# Mutations in a nanobody modelled against Gar1

The target was the H/ACA RNA-protein complex protein Gar1 from the Asgard group.

Target sequence: MNLRRLGKVLHVSKTGSIILRTQKIPGIGTSVVDKSLDRIGTVSDVFGPVTHPYVAVSPANNVDTDRLVNRVLYLYEG

Starting nanobody, numbered sequentially along the chain: QVQLVESGGGLVQPGRSLRLSCAASGYTIRGKPLAWYRQAPGKQRELVASIITEDEINYADSVKGRFTISRDNGKNTVYLQMNSLKPEDTAVYYCNVDVKRYWGQGTQVTVSS

Folding the sequences together gives this model.
């Protein structure tokens, strides 16, 4: 299986990173896509409590990050 | 060699239905994201429908409630049921497997009175 639900976007940080909460920790560098299968970016950091970790996604070029808040993103591990 | 072959397109009157099929060979579609895209003359290619995960399906607003994407893993085939067709649905329809990795050559759908 090469797509897995990452989570819903909570907000975009001051540095432009897309912030989500997730239940299962992804690998750093994993590609991230949206429900339309468009590339969003890559996982750049995982932080916060072990029981409810947060994930930062570094957006790809030309991604309109403001439109992503409350949208579900997916990990592409294939 | 991976091949995706679309079929089921044609010329139909508004309000009618068509069912598109996309048969894959050389690549197993089970567990893969699947999509249908379309491109009308003079327009950019746009997403029509996608199966993102086993239980998550996305539709373009313009087709929601009229089109249904599905898969048959046993036949290694993805489908697009298109009901209540409109002239605005006229386009070449392309099958996609694995997040824009593999594409078919397309099948023409023309909706005209």
């Amino acid at each position: 299986m090469n797509l897995r639900r990452l989570g819903k976007v909570l907000h975009v940080s001051k540095t432009g990173s897309i912030i989500l909460r997730t239940q299962k920790i992804p690998g750093i560098g994993t590609s991230v896509v949206d429900k339309s299968l468009d590339r969003i970016g890559t996982v750049s950091d995982v932080f916060g409590p072990v029981t409810h970790p947060y994930v930062a996604v570094s957006p790809a070029n030309n991604v309109d990050t403001d439109r992503l808040v409350n949208r579900v993103l997916y990990l592409y591990e294939g | 060699q991976v091949q995706l072959v679309e079929s089921g397109g044609g010329l139909v009157q508004p309000g009618r239905s068509l069912r598109l099929s996309c048969a894959a060979s050389g690549y197993t579609i089970r567990g893969k994201p699947l999509a249908w895209y379309r491109q009308a003359p003079g327009k950019q290619r746009e997403l029509v429908a996608s199966i993102i995960t086993e239980d998550e399906i996305n539709y373009a607003d313009s087709v929601k409630g009229r089109f249904t994407i599905s898969r048959d893993n046993g036949k290694n085939t993805v489908y697009l049921q298109m009901n209540s067709l409109k002239p605005e649905d006229t386009a070449v329809y392309y099958c996609n497997v694995d997040v824009k990795r593999y594409w078919g050559q397309g099948t023409q759908v023309t909706v005209s009175s």

All structures and binding outcomes were computed, and none was measured.

Design 1. G31Y in CDR1 was combined with A35V. The original residues only grazed the target, G31 at M1 and N2, and A35 at L37. The predicted effect of the pair on binding was negative. No reliable pose emerged, and the cost could not be assigned to either enlarged side chain. The starting sequence remained the working design.

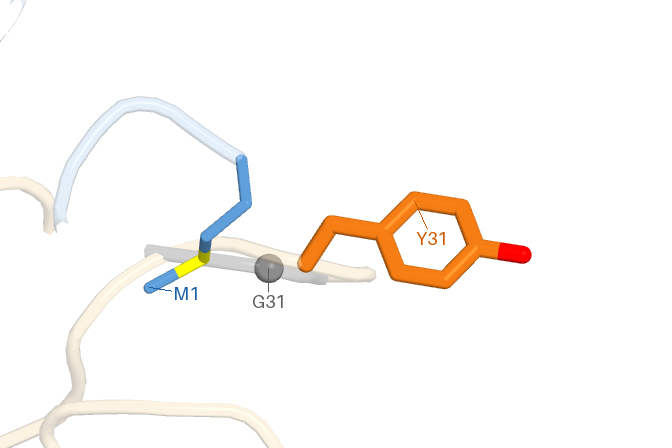
G31Y beside target M1, with the old residue in gray, the new one in orange and the target's residues in blue. In every panel, a dashed line is a polar contact in that particular model; a bond that most other predictions lack is treated as absent in the text.

Design 2. I52Y changed a CDR2 residue that lay against target K35 and Y74. On this prediction, the mutation would make binding much weaker. The complex could not be modelled with confidence, possibly because an aromatic ring was too bulky for the space, and I52 was retained.

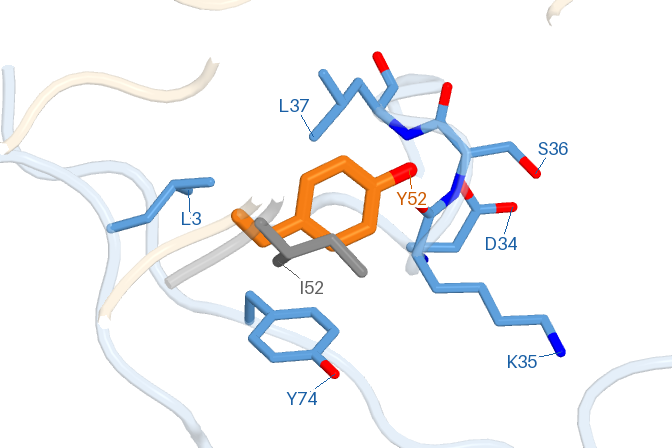
I52Y overlaid on the earlier pose, with target L3, D34, K35, S36, L37 and Y74.

Design 3. I52D put an acid at the same contact with target K35 and Y74. For this variant, predicted binding deteriorated sharply, and no dependable pose was found. Despite the nearby lysine, the site probably needed nonpolar contact, and shielding a carboxylate from water is costly. The mutation was dropped.

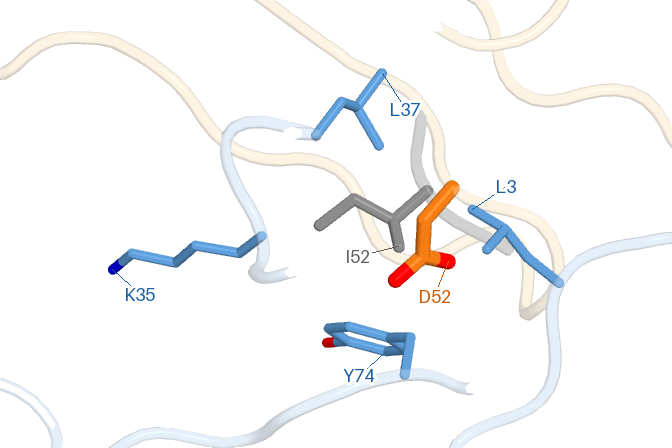
I52D overlaid on the earlier pose, with target L3, K35, L37 and Y74.

Design 4. S50G removed a CDR2 side chain that hydrogen-bonded to the backbone of target K35 and touched target L37. The modelled effect on binding was positive, and the variant became the working design. Glycine made no lasting target contact, and binder I52 lost its contact with target K35. These losses did not explain the gain, although the extra room may have let the surfaces settle together differently.

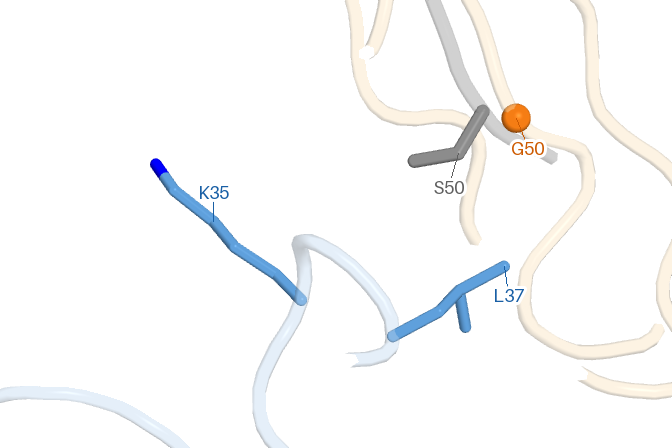
S50G with target K35 and L37.

Design 5. P33V replaced a CDR1 proline that rested on target L3. The prediction was that it would make binding stronger, and it joined S50G in the working design. Binder V33 contacted target L3 and L37 and formed a backbone hydrogen bond to N2, while binder V99 lost contact with L3 and L37. Valine has the backbone NH that proline lacks, so it may have helped by adding a donor while keeping the site nonpolar.

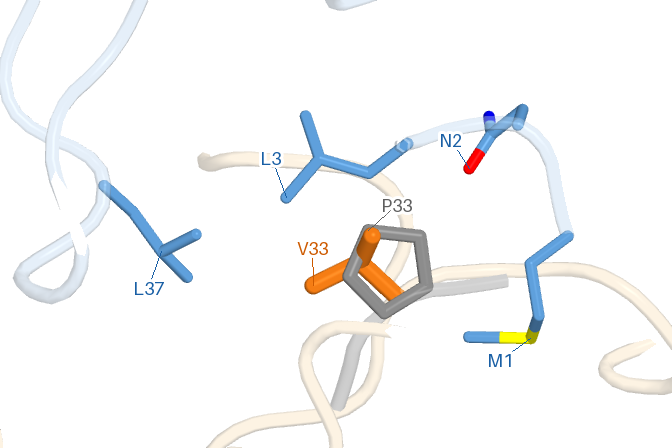
P33V with target M1, N2, L3 and L37.

Design 6. V99L lengthened a CDR3 side chain that sat against target Y76. Binding of this variant was predicted to deteriorate greatly, so V99 was kept. Leucine still touched Y76 and also reached target L37. The added contact gave no account of the loss, though the longer side chain may have fitted less comfortably than compact valine.

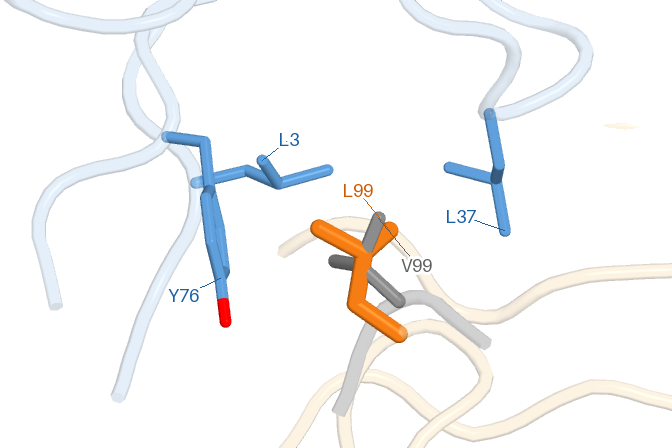
V99L with target L3, L37 and Y76.

Design 7. N58L altered a CDR2 residue that lay against target K35 and hydrogen-bonded to its backbone. The computed effect on binding was negative, and the mutation was set aside. Leucine preserved the packing but had no polar group for the hydrogen bond, which was the likely cost.

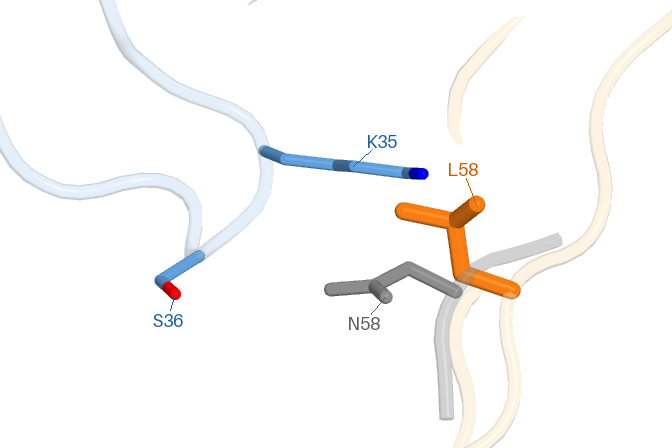
N58L with target K35 and S36.

Design 8. G31E added an acidic side chain in CDR1, where the working design now had a backbone-to-backbone hydrogen bond with target N2. On this prediction, binding would be about the same. Glutamate kept that bond and added no contact, suggesting that its charge went unused. The working design was unchanged.

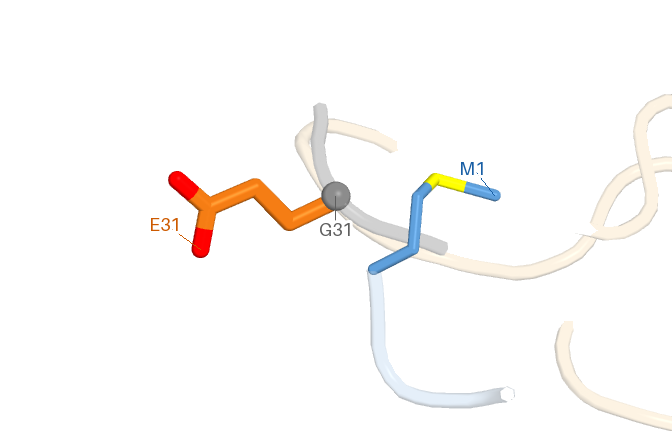
G31E with target M1.

Design 9. G31L placed a hydrophobic side chain on the same residue, whose backbone paired with target N2. For this variant, predicted binding persisted essentially unchanged, and glycine was retained. The backbone bond was again the only contact. The similar results for glutamate and leucine suggested that this position engaged the target mainly through its main chain.

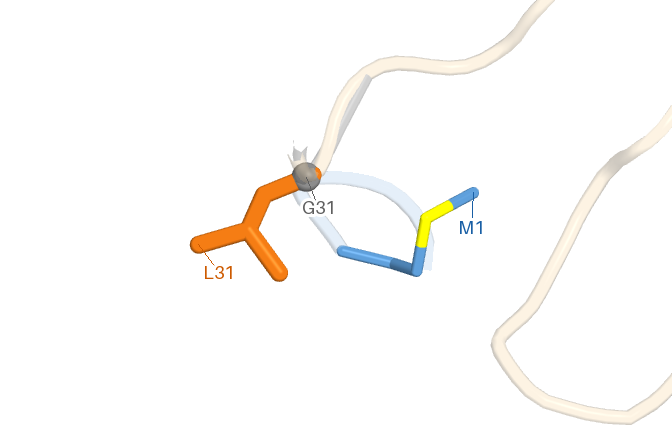
G31L with target M1.

Design 10. I51V and I52T were introduced together in CDR2. I51 scarcely reached target M1, whereas I52 now lay against target L37 and Y74. The predicted effect on binding was strongly negative, and neither mutation was kept. The pose was uncertain. A smaller, more polar residue at 52 plausibly weakened the nonpolar contact, but I51V may also have contributed.

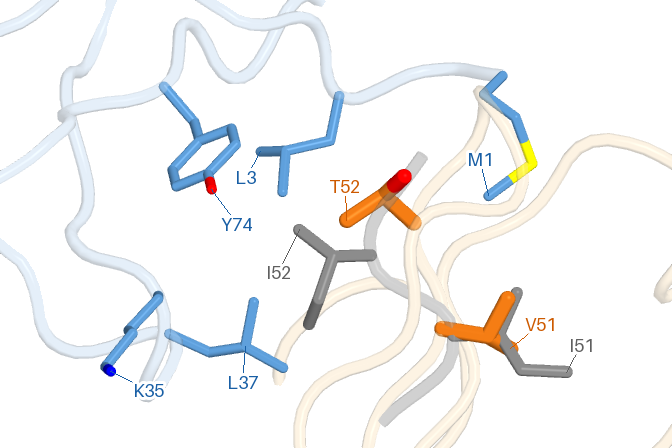
I52T and I51V overlaid on the earlier pose, with target M1, L3, K35, L37 and Y74.

Design 11. G31S was paired with T53I. G31 made the backbone bond to target N2, and T53 in CDR2 touched target R4 and Y74. By this prediction, the pair would make binding much weaker, and it was discarded. S31 only brushed target M1 and N2, while I53 touched R5 and Y74. Binder V33 also lost its hydrogen bond to N2, and binder E56 its packing on Y74. Losing both CDR1 backbone bonds probably mattered, but neither mutation could be singled out.

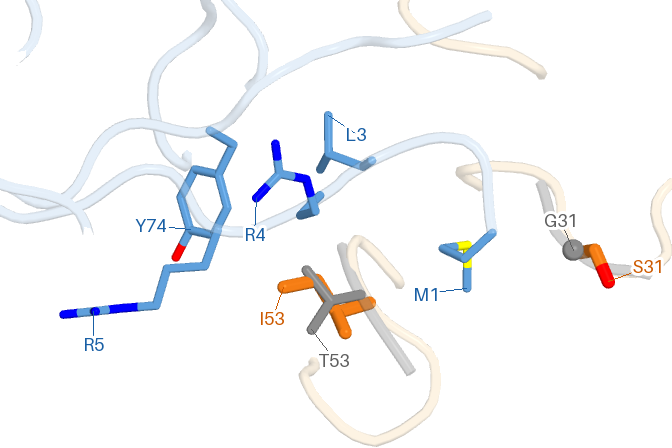
T53I and G31S with target M1, L3, R4, R5 and Y74.

Design 12. T53M was combined with D98L. T53 contacted target R4 and Y74, and D98 in CDR3 hydrogen-bonded to target N2 and Y76 while resting against Y76. Modelled binding of the variant deteriorated severely, with no trustworthy pose, and both original residues stayed. Leucine could not reproduce the aspartate's side-chain hydrogen bonds, a plausible cause that was not separated from the effect of T53M.

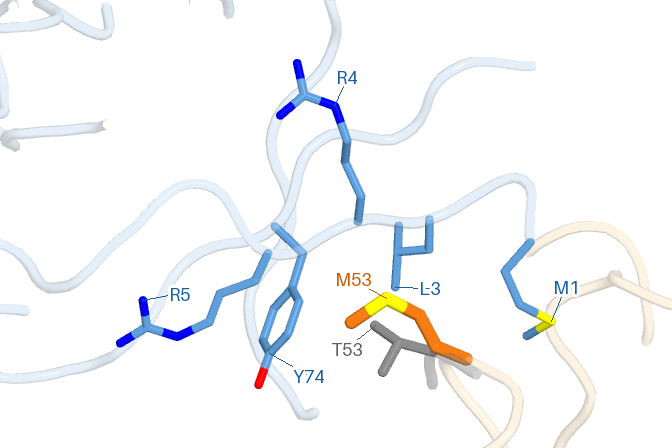
T53M overlaid on the earlier pose, with target M1, L3, R4, R5 and Y74.

Design 13. E56Q neutralized a CDR2 glutamate that hydrogen-bonded to target Y74 and lay against it. The expected effect on binding was strongly negative, and E56 was retained. The variant could not be placed reliably. Because glutamine is nearly the same size, the charge probably mattered, both in accepting the tyrosine's hydrogen bond and in complementing target R5, its salt-bridge partner in the starting model.

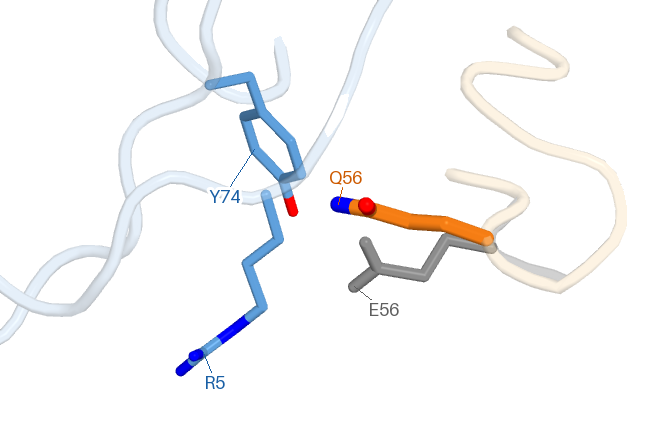
E56Q overlaid on the earlier pose, with target R5 and Y74.

Design 14. E56L and D98M replaced two acids with hydrophobic residues. E56 hydrogen-bonded to target Y74 and D98 to target N2 and Y76, and each also leaned on its tyrosine. On this prediction, the pair would make binding far weaker, and it was not adopted. No convincing pose was obtained. Nonpolar bulk apparently could not replace the polar bonds, though each mutation's share was unknown.

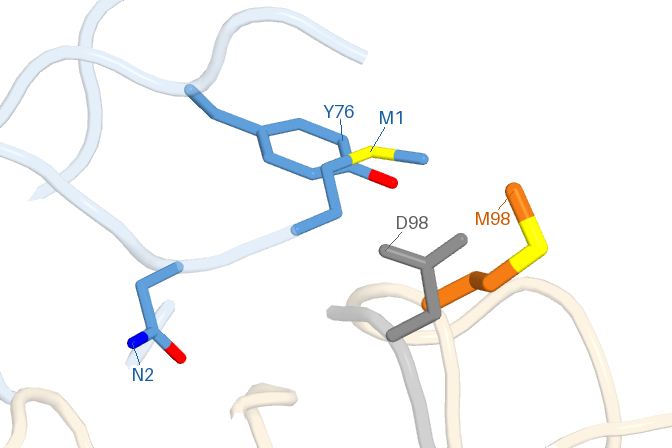
D98M with target M1, N2 and Y76.

Design 15. K32L changed a CDR1 lysine that made only marginal contact with target M1 and N2. For this variant, predicted binding deteriorated markedly, and lysine was kept. The pose was unresolved, and such faint contacts did not explain the loss. An indirect effect was possible, since both neighbouring binder residues bonded to target N2 through their backbones.

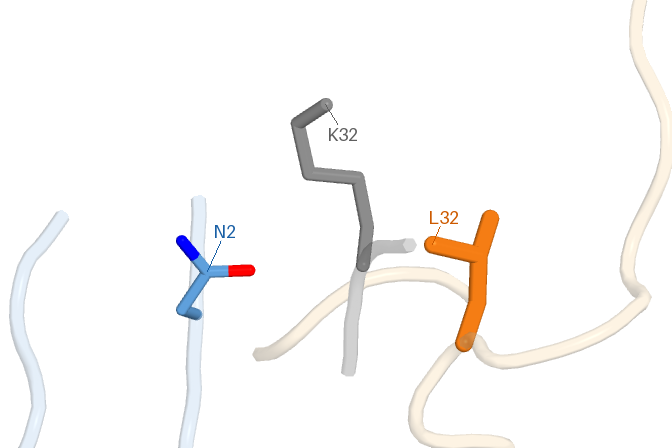
K32L with target N2.

Design 16. E56M exchanged the glutamate that touched and hydrogen-bonded to target Y74 for a flexible, nonpolar residue. The modelled effect on binding was strongly negative, so the working design stood. The model gave no reliable arrangement of the chains. As with glutamine, a side chain of similar length seemed insufficient without the carboxylate.

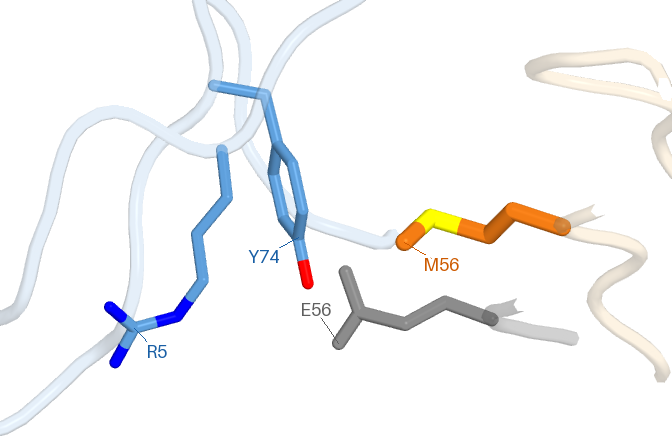
E56M overlaid on the earlier pose, with target R5 and Y74.

Design 17. G31K was combined with I52L. G31 paired with the backbone of target N2, and I52 contacted target L37 and Y74. The prediction was that the pair would make binding stronger, and both entered the working design. K31 kept the backbone bond, L52 touched target L3 and K35 as well as L37 and Y74, and binder V99 regained contact with L37. Leucine's different branching may have filled the site better, but neither mutation was tested alone.

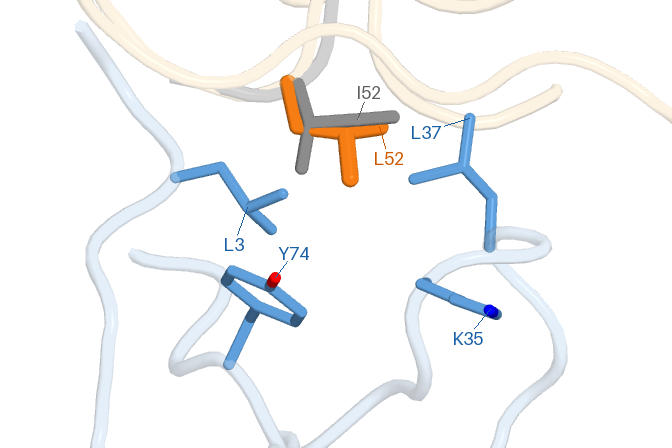
I52L with target L3, K35, L37 and Y74.

Design 17 was the best overall, carrying G31K, P33V, S50G and I52L. Its predicted binding was far better than that of the starting nanobody, and its interface was modelled with moderate confidence.

Final sequence: QVQLVESGGGLVQPGRSLRLSCAASGYTIRKKVLAWYRQAPGKQRELVAGILTEDEINYADSVKGRFTISRDNGKNTVYLQMNSLKPEDTAVYYCNVDVKRYWGQGTQVTVSS

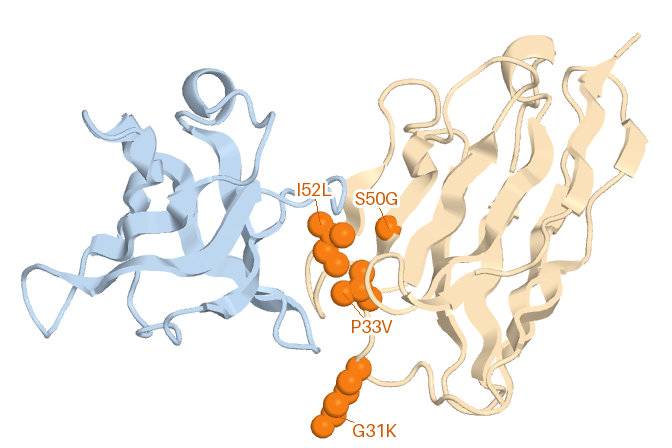
The final complex, with the target in pale blue, the binder in pale orange and side chains that differ from the start as orange spheres.

The predictions favored aliphatic side chains of the right shape around target L3, L37, Y74 and Y76, supplied by binder V33, L52 and V99. They also favored glycine over serine at binder position 50, and backbone hydrogen bonds from positions 31 and 33 to target N2, with several side chains tolerated at 31.

Polar binder residues completed the favored interface. E56 bonded to target R5 and Y74, D98 to N2 and Y76, and N58 to the K35 backbone, while K100, which was never varied, formed a salt bridge with target D38. Within the binder, the predictions argued against tyrosine or aspartate at 52, leucine at 32, 58 or 99, and loss of the acid at 56. More tentatively, since these mutations were made only in pairs, they favored keeping T53 and D98 and avoiding threonine at 52.